The target is shikimate kinase from Oceanospirillales.

Target sequence: MYFIIIFGPPAVGKMTVGLEVERLTGIKLFHNHATIEPVLKFFEFGSPPFRRLVDSFRLQMFNEVAGSDLRGLIFTFVWDLDDDFDREFVIESCAPFKSIGAEIALVELSADLDIRLVRNQLPDRLAAKPSKRNIDSSENDLIFLEKNYRLNSSGDNIQVPYTHISIDSSKLSASQTALIIIDKLKLPLASA

Starting minibinder: MERYEAELDAARSPEEFAAFLRENLDDLLAEELLEVTYRQGLFNGEDPEDARRRAGREVRNYV

All structures and binding outcomes here are computed predictions, not laboratory measurements.

What do Arg22His and Leu33Tyr do to the starting binder? Predicted binding is weaker. In the binder's second helix, His22 trades a salt bridge with target Glu44 for a hydrogen bond to the backbone of target Phe45. Tyr33, in the third helix, rests on Phe45 as leucine did. Neighboring binder residues lose touch with target Leu40 and Glu44, so the cost may extend beyond the missing charge pair.

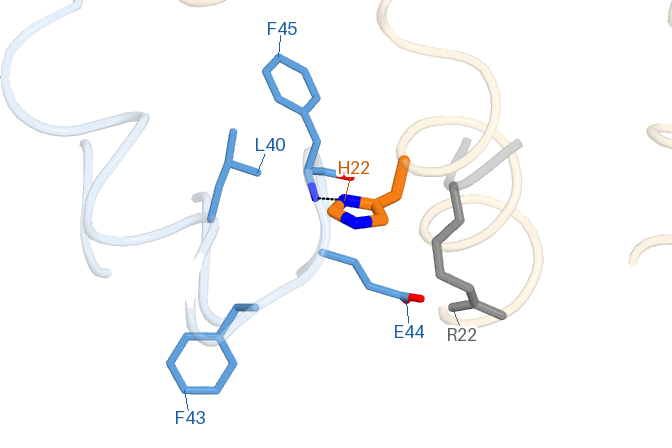
Arg22His near target Glu44 and Phe45, with the old side chain in gray, the new one in orange and target residues in blue. The close-ups each come from a single predicted structure, whose polar contacts are dashed; a bond that most other predictions lack is treated as absent in the text.

How do Leu33Ile and Leu34Phe fare in the third helix? This candidate is inferior by the score. Binder positions 33 and 34 still meet target Phe45 and Phe144, respectively, while the salt bridge from binder Glu46 to target Arg51 disappears. Both replacements are hydrophobic, so their shape may be the difficulty.

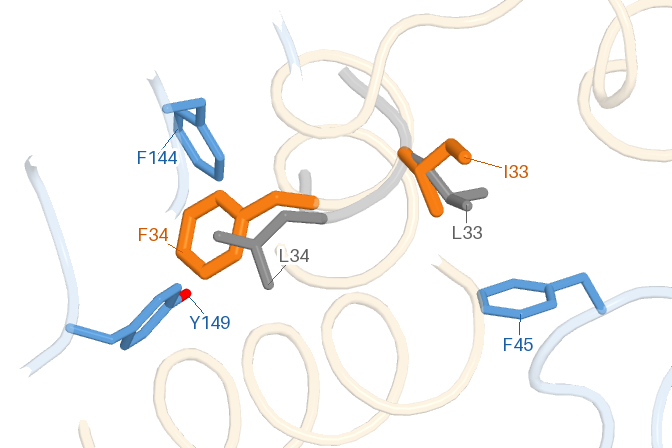
Leu33Ile and Leu34Phe with target Phe45, Phe144 and Tyr149.

What about Asn61Asp and Val63Ile, at the binder's C-terminal end? Predicted binding is essentially unchanged. Asp61 keeps hydrogen bonding to target Asn32 and gains a salt bridge with target Arg58, but leaves target Phe77 and Val78. The larger Ile63 reaches target Pro10 and Asp141 while losing a backbone hydrogen bond to target Lys132. Gains and losses may cancel, and the starting design remains the current lead.

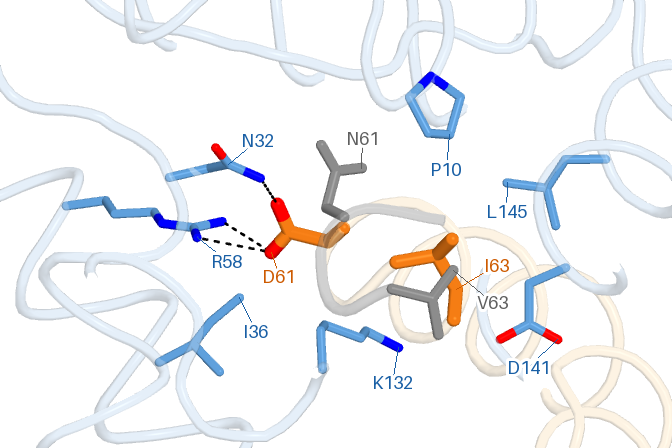
Asn61Asp and Val63Ile with target Pro10, Asn32, Arg58 and Asp141.

Suppose the binder takes Leu29Arg and Glu31Phe? The pair is predicted to destabilize the complex. Leu29, in the loop before the third helix, lay against target Ser137, whereas arginine only grazes that area, perhaps discouraged by the positive charge of target Arg133. Phe31 touches target Phe144 just as glutamate did, so the added ring finds no new partner.

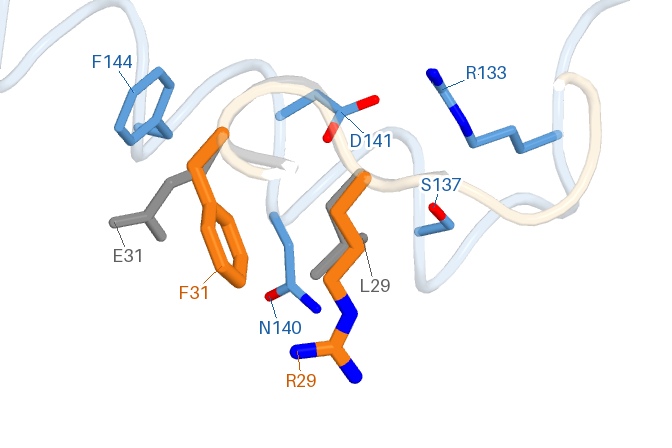
Leu29Arg and Glu31Phe near target Arg133, Ser137 and Phe144.

What follows from Ala18Ser with Asn61His? The model predicts weaker binding. Ser18, in the binder's second helix, keeps alanine's contact with target Glu44. His61 holds target Asn32 through its backbone but gives up asparagine's side-chain hydrogen bond there and its bond to the backbone of target Val78. The ring may be a poor fit for this polar site.

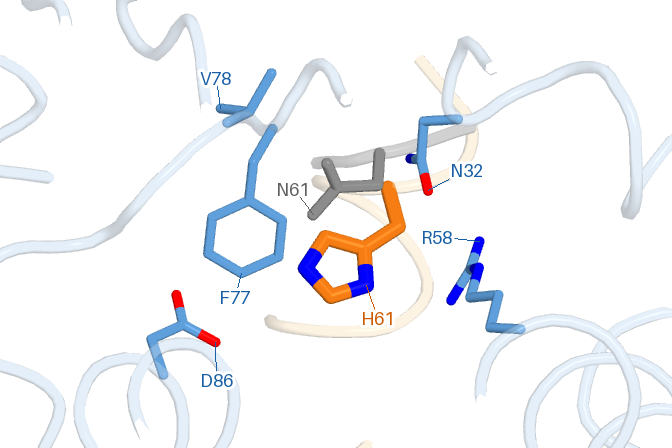
Asn61His among target Asn32, Arg58, Phe77 and Val78.

How does the binder respond to Leu34Trp and Glu58His? The result is inferior by the score. Trp34 leaves target Phe144 and merely brushes target Tyr149, so extra bulk yields less contact. His58, in the fourth helix, lies against target Phe45 and Arg51, but this mostly neutral side chain loses glutamate's salt bridge with Arg51. Either loss could account for the decline.

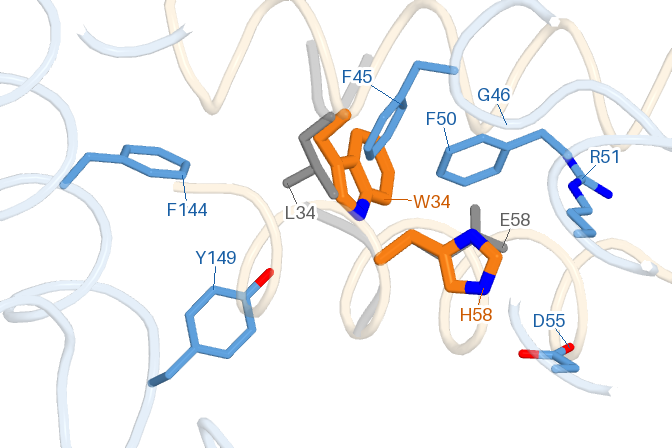
Leu34Trp and Glu58His with target Phe45, Arg51, Phe144 and Tyr149.

What happens with the smaller side chains of Leu33Val and Leu34Ser? Predicted binding is weaker. Binder Val33 still reaches target Phe45, but the short, polar Ser34 has no lasting contact with the target. Leucine is now absent from position 34 in candidates carrying both larger and smaller residues, all disfavored, which suggests it suits target Phe144. Each had a second mutation, however.

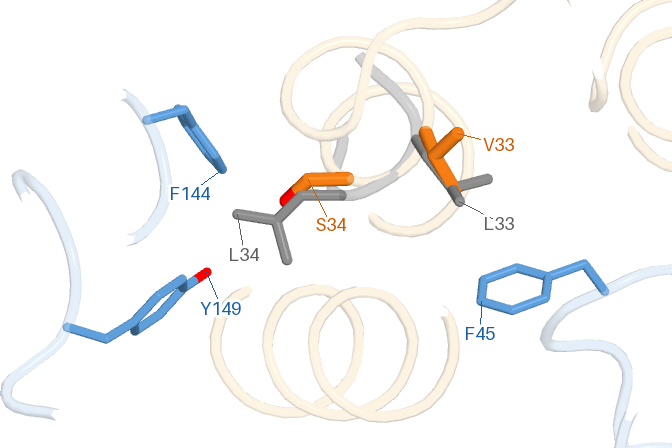
Leu33Val and Leu34Ser with target Phe45, Phe144 and Tyr149.

Where do Arg54Tyr and Val59Leu, both in the fourth helix, leave the design? Predicted binding stays about the same, and neither is kept. Binder Tyr54 preserves contact with target Arg51 without placing a second positive charge beside it. Leu59 shifts from target Phe45 to Phe144 and Leu145, exchanging one hydrophobic surface for another. Removing an apparent repulsion brings no net benefit in this pairing.

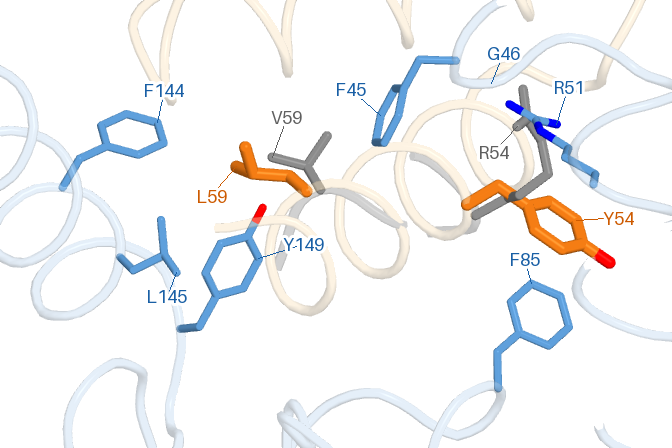
Arg54Tyr and Val59Leu with target Phe45, Arg51, Phe144 and Leu145.

What is the effect of Glu58Asp together with Val63Ile? Predicted binding is stronger, and this candidate becomes the current lead. The shorter Asp58 retains the salt bridge to target Arg51 and the contact with target Phe45, and now also nestles against Arg51. Ile63 keeps target Leu145 and its backbone bond to Arg125 while extending to Pro10 and Asp141. A closer fit at both sites is plausible, though Ile63 gave no net gain earlier alongside Asp61.

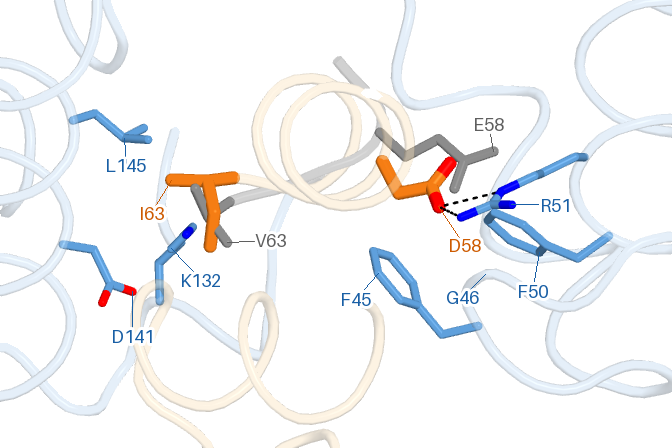
Glu58Asp and Val63Ile with target Phe45, Arg51, Asp141 and Leu145.

How do Leu25Trp and Arg60His compare with the current lead? They are about level by the score and are set aside. Trp25, in the binder's second helix, covers target Leu40 and Phe45 as leucine did. His60, in the fourth, stays against target Val78, Asp80 and Tyr149 but forfeits salt bridges to Asp80, Asp83 and Asp86. The contacts do not readily explain why that costs so little, although the large tryptophan may compensate.

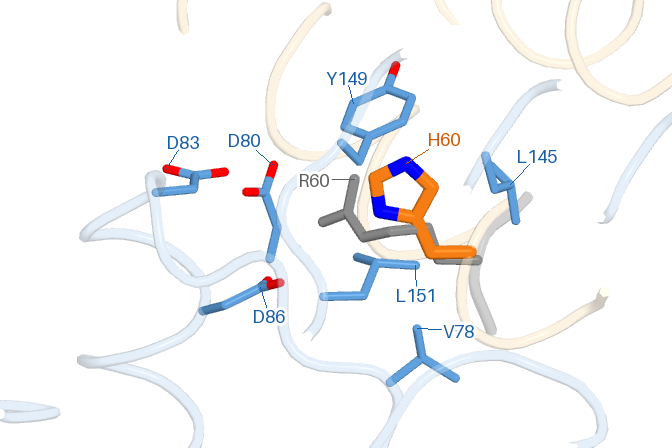
Arg60His beside target Asp80, Asp83, Asp86 and Tyr149.

What comes of Leu25Val and Val59Thr? They are predicted to destabilize the complex. The shorter binder Val25 reaches target Phe45 but no longer Leu40. Thr59 replaces one of valine's methyl groups with a hydroxyl and scarcely meets Phe45. Both mutations thin the nonpolar cover on the same target patch, a likely reason for the result.

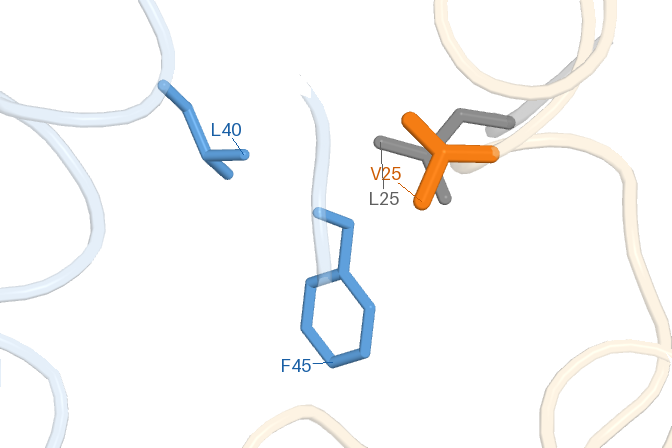
Leu25Val next to target Leu40 and Phe45.

And if the mutations are Leu25Phe and Arg60Gln? Binding is predicted to be weaker. Binder Phe25 maintains contact with target Leu40 and Phe45. Gln60 still lies on target Val78 and Tyr149 but loses the aspartate salt bridges and, unlike histidine, the contact with Asp80. Withdrawal from that acidic cluster may matter, but charge alone cannot be the explanation, since the His60 candidate held level.

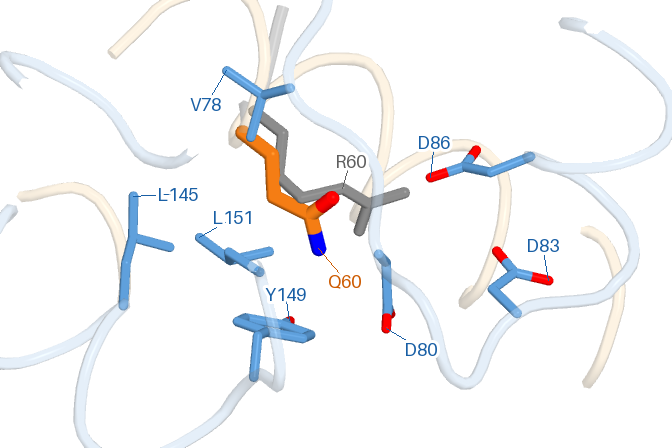
Arg60Gln with target Val78, Asp80, Asp83, Asp86 and Tyr149.

What do Leu29Glu and Asn61Asp do to the current lead? They are predicted to stabilize the complex, and both are carried forward. Binder Glu29 forms a hydrogen bond with target Asn140. In this background Asn61 had only glancing contacts, whereas Asp61 hydrogen bonds to target Asn32, rests on Ile36 and forms a salt bridge with target Arg58. When first tried, aspartate replaced a well-engaged asparagine, so it may have more to offer here, though Glu29 could equally supply the gain.

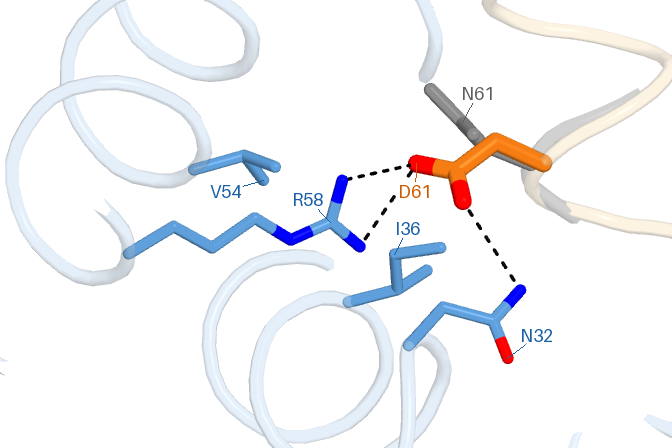
Asn61Asp among target Asn32, Ile36, Val54 and Arg58.

How does Leu25Ala with Ile63Gln turn out? This candidate is inferior by the score. Binder Ala25 is too short to maintain contact with target Leu40 or Phe45. Gln63 keeps the backbone bonds to target Arg125 and Lys129 and adds a hydrogen bond to Lys132, but loses touch with Asp141. The new polar bond probably cannot repay the lost hydrophobic packing.

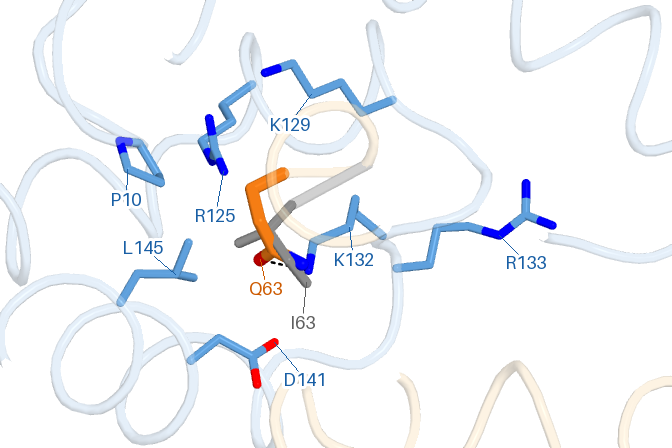
Ile63Gln with target Pro10, Arg125, Lys129, Lys132 and Asp141.

What changes with Gln40Met and Asn44Met in the binder's third helix? Predicted binding is stronger, making this the current lead. The two amide side chains only skimmed the target's loop from Phe45 to Pro48. Now Met40 settles against target Gly46 and Met44 against target Pro48. Flexible, nonpolar methionine may suit this surface because glycine and proline offer no side-chain hydrogen bonding partners.

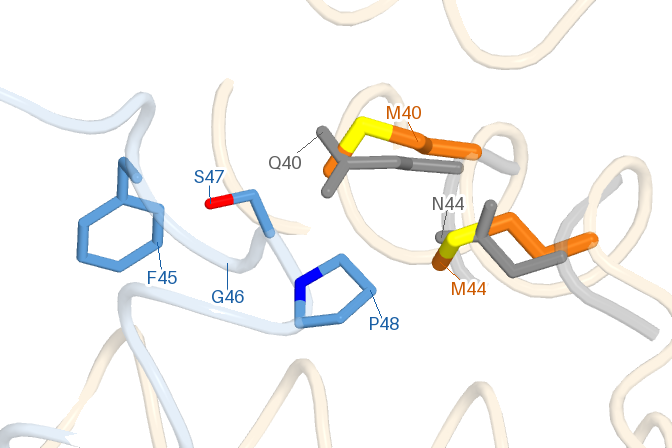
Gln40Met and Asn44Met along target Phe45, Gly46, Ser47 and Pro48.

What results from Arg57His and Arg60Phe in the fourth helix? Predicted binding weakens. Binder His57 adds contacts with target Phe77 and Phe85, but its salt bridge to target Asp86 becomes a hydrogen bond. Phe60 gains target Leu145 and loses the salt bridges to Asp80, Asp83 and Asp86. Extra ring contacts apparently do not make up for removing both arginines from this acidic patch. The earlier His60 candidate also lost these bridges without a decline, so the explanation is tentative.

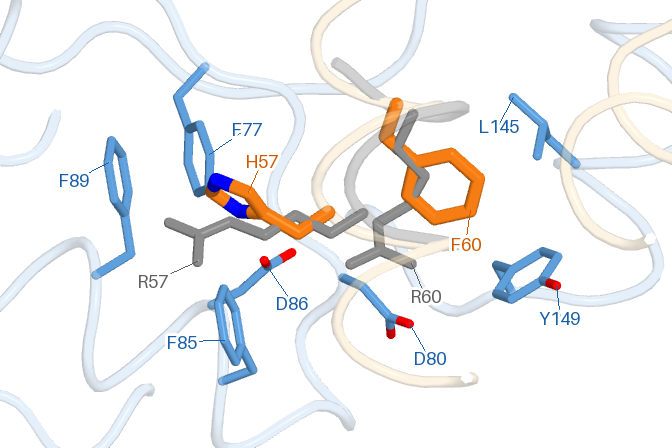
Arg57His and Arg60Phe with target Asp80, Phe85, Asp86 and Leu145.

What about Ala30His with Asp61Ser? Predicted binding is far weaker, and the model cannot place the binder reliably. In the current lead, Ala30 sits against target Asp141 and hydrogen bonds to it through the backbone, while Asp61 engages target Asn32 and Arg58. Histidine might crowd the first site and serine cannot form the salt bridge at the second, but without a dependable structure both ideas are conjecture.

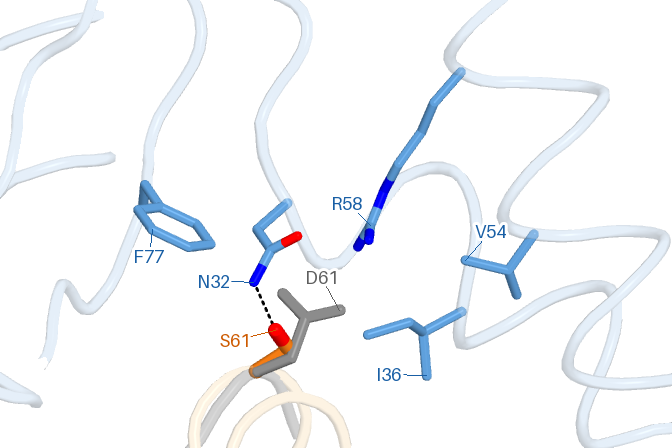
Asp61Ser with target Asn32, Ile36 and Arg58.

The best design overall carries Leu29Glu, Gln40Met, Asn44Met, Glu58Asp, Asn61Asp and Val63Ile. Its predicted binding is far stronger than that of the starting design, and its interface is modelled with confidence.

Final sequence: MERYEAELDAARSPEEFAAFLRENLDDLEAEELLEVTYRMGLFMGEDPEDARRRAGRDVRDYI

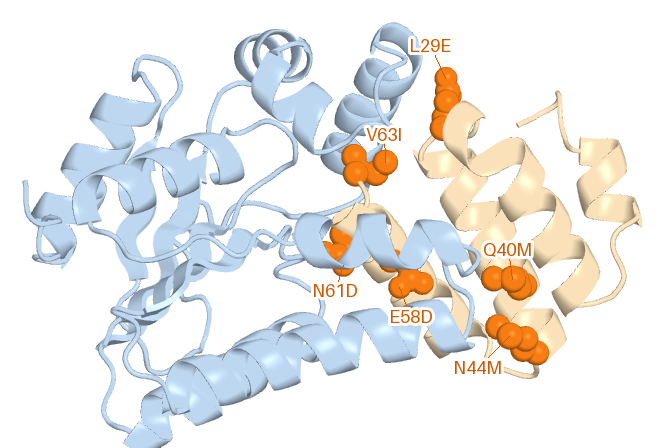
The whole final complex, with the target in pale blue, the binder in pale orange and side chains that differ from the start as orange spheres.

What, then, does this target want from a binder? Mutations came in pairs, so preferences at single positions are inferences. The predictions favor nonpolar cover for target Leu40 and Phe45, supplied by binder Leu25, Leu33 and Val59 along with the unvaried Tyr62. They also favor binder Leu34 on target Phe144, methionines at 40 and 44 against target Gly46 and Pro48, and Ile63 beside target Pro10 and Leu145.

Around these contacts, the favored designs match the target's charges. Binder Asp58 pairs with target Arg51, binder Asp61 with target Arg58, and binder Arg22 with target Glu44. Binder Arg57 and Arg60 face the target's cluster of Asp80, Asp83 and Asp86, although histidine at 60 is tolerated alongside Trp25. Binder Glu29 provides a hydrogen bond to target Asn140, and the small Ala30 fits close to target Asp141.

The predictions argue against shrinking binder position 25, replacing the leucines at 33 and 34, making 59 polar, putting arginine at 29, or removing both arginines at 57 and 60. Histidine at 58 or 61 also appears only in disfavored candidates, and the combination most clearly to avoid is histidine at 30 with serine at 61.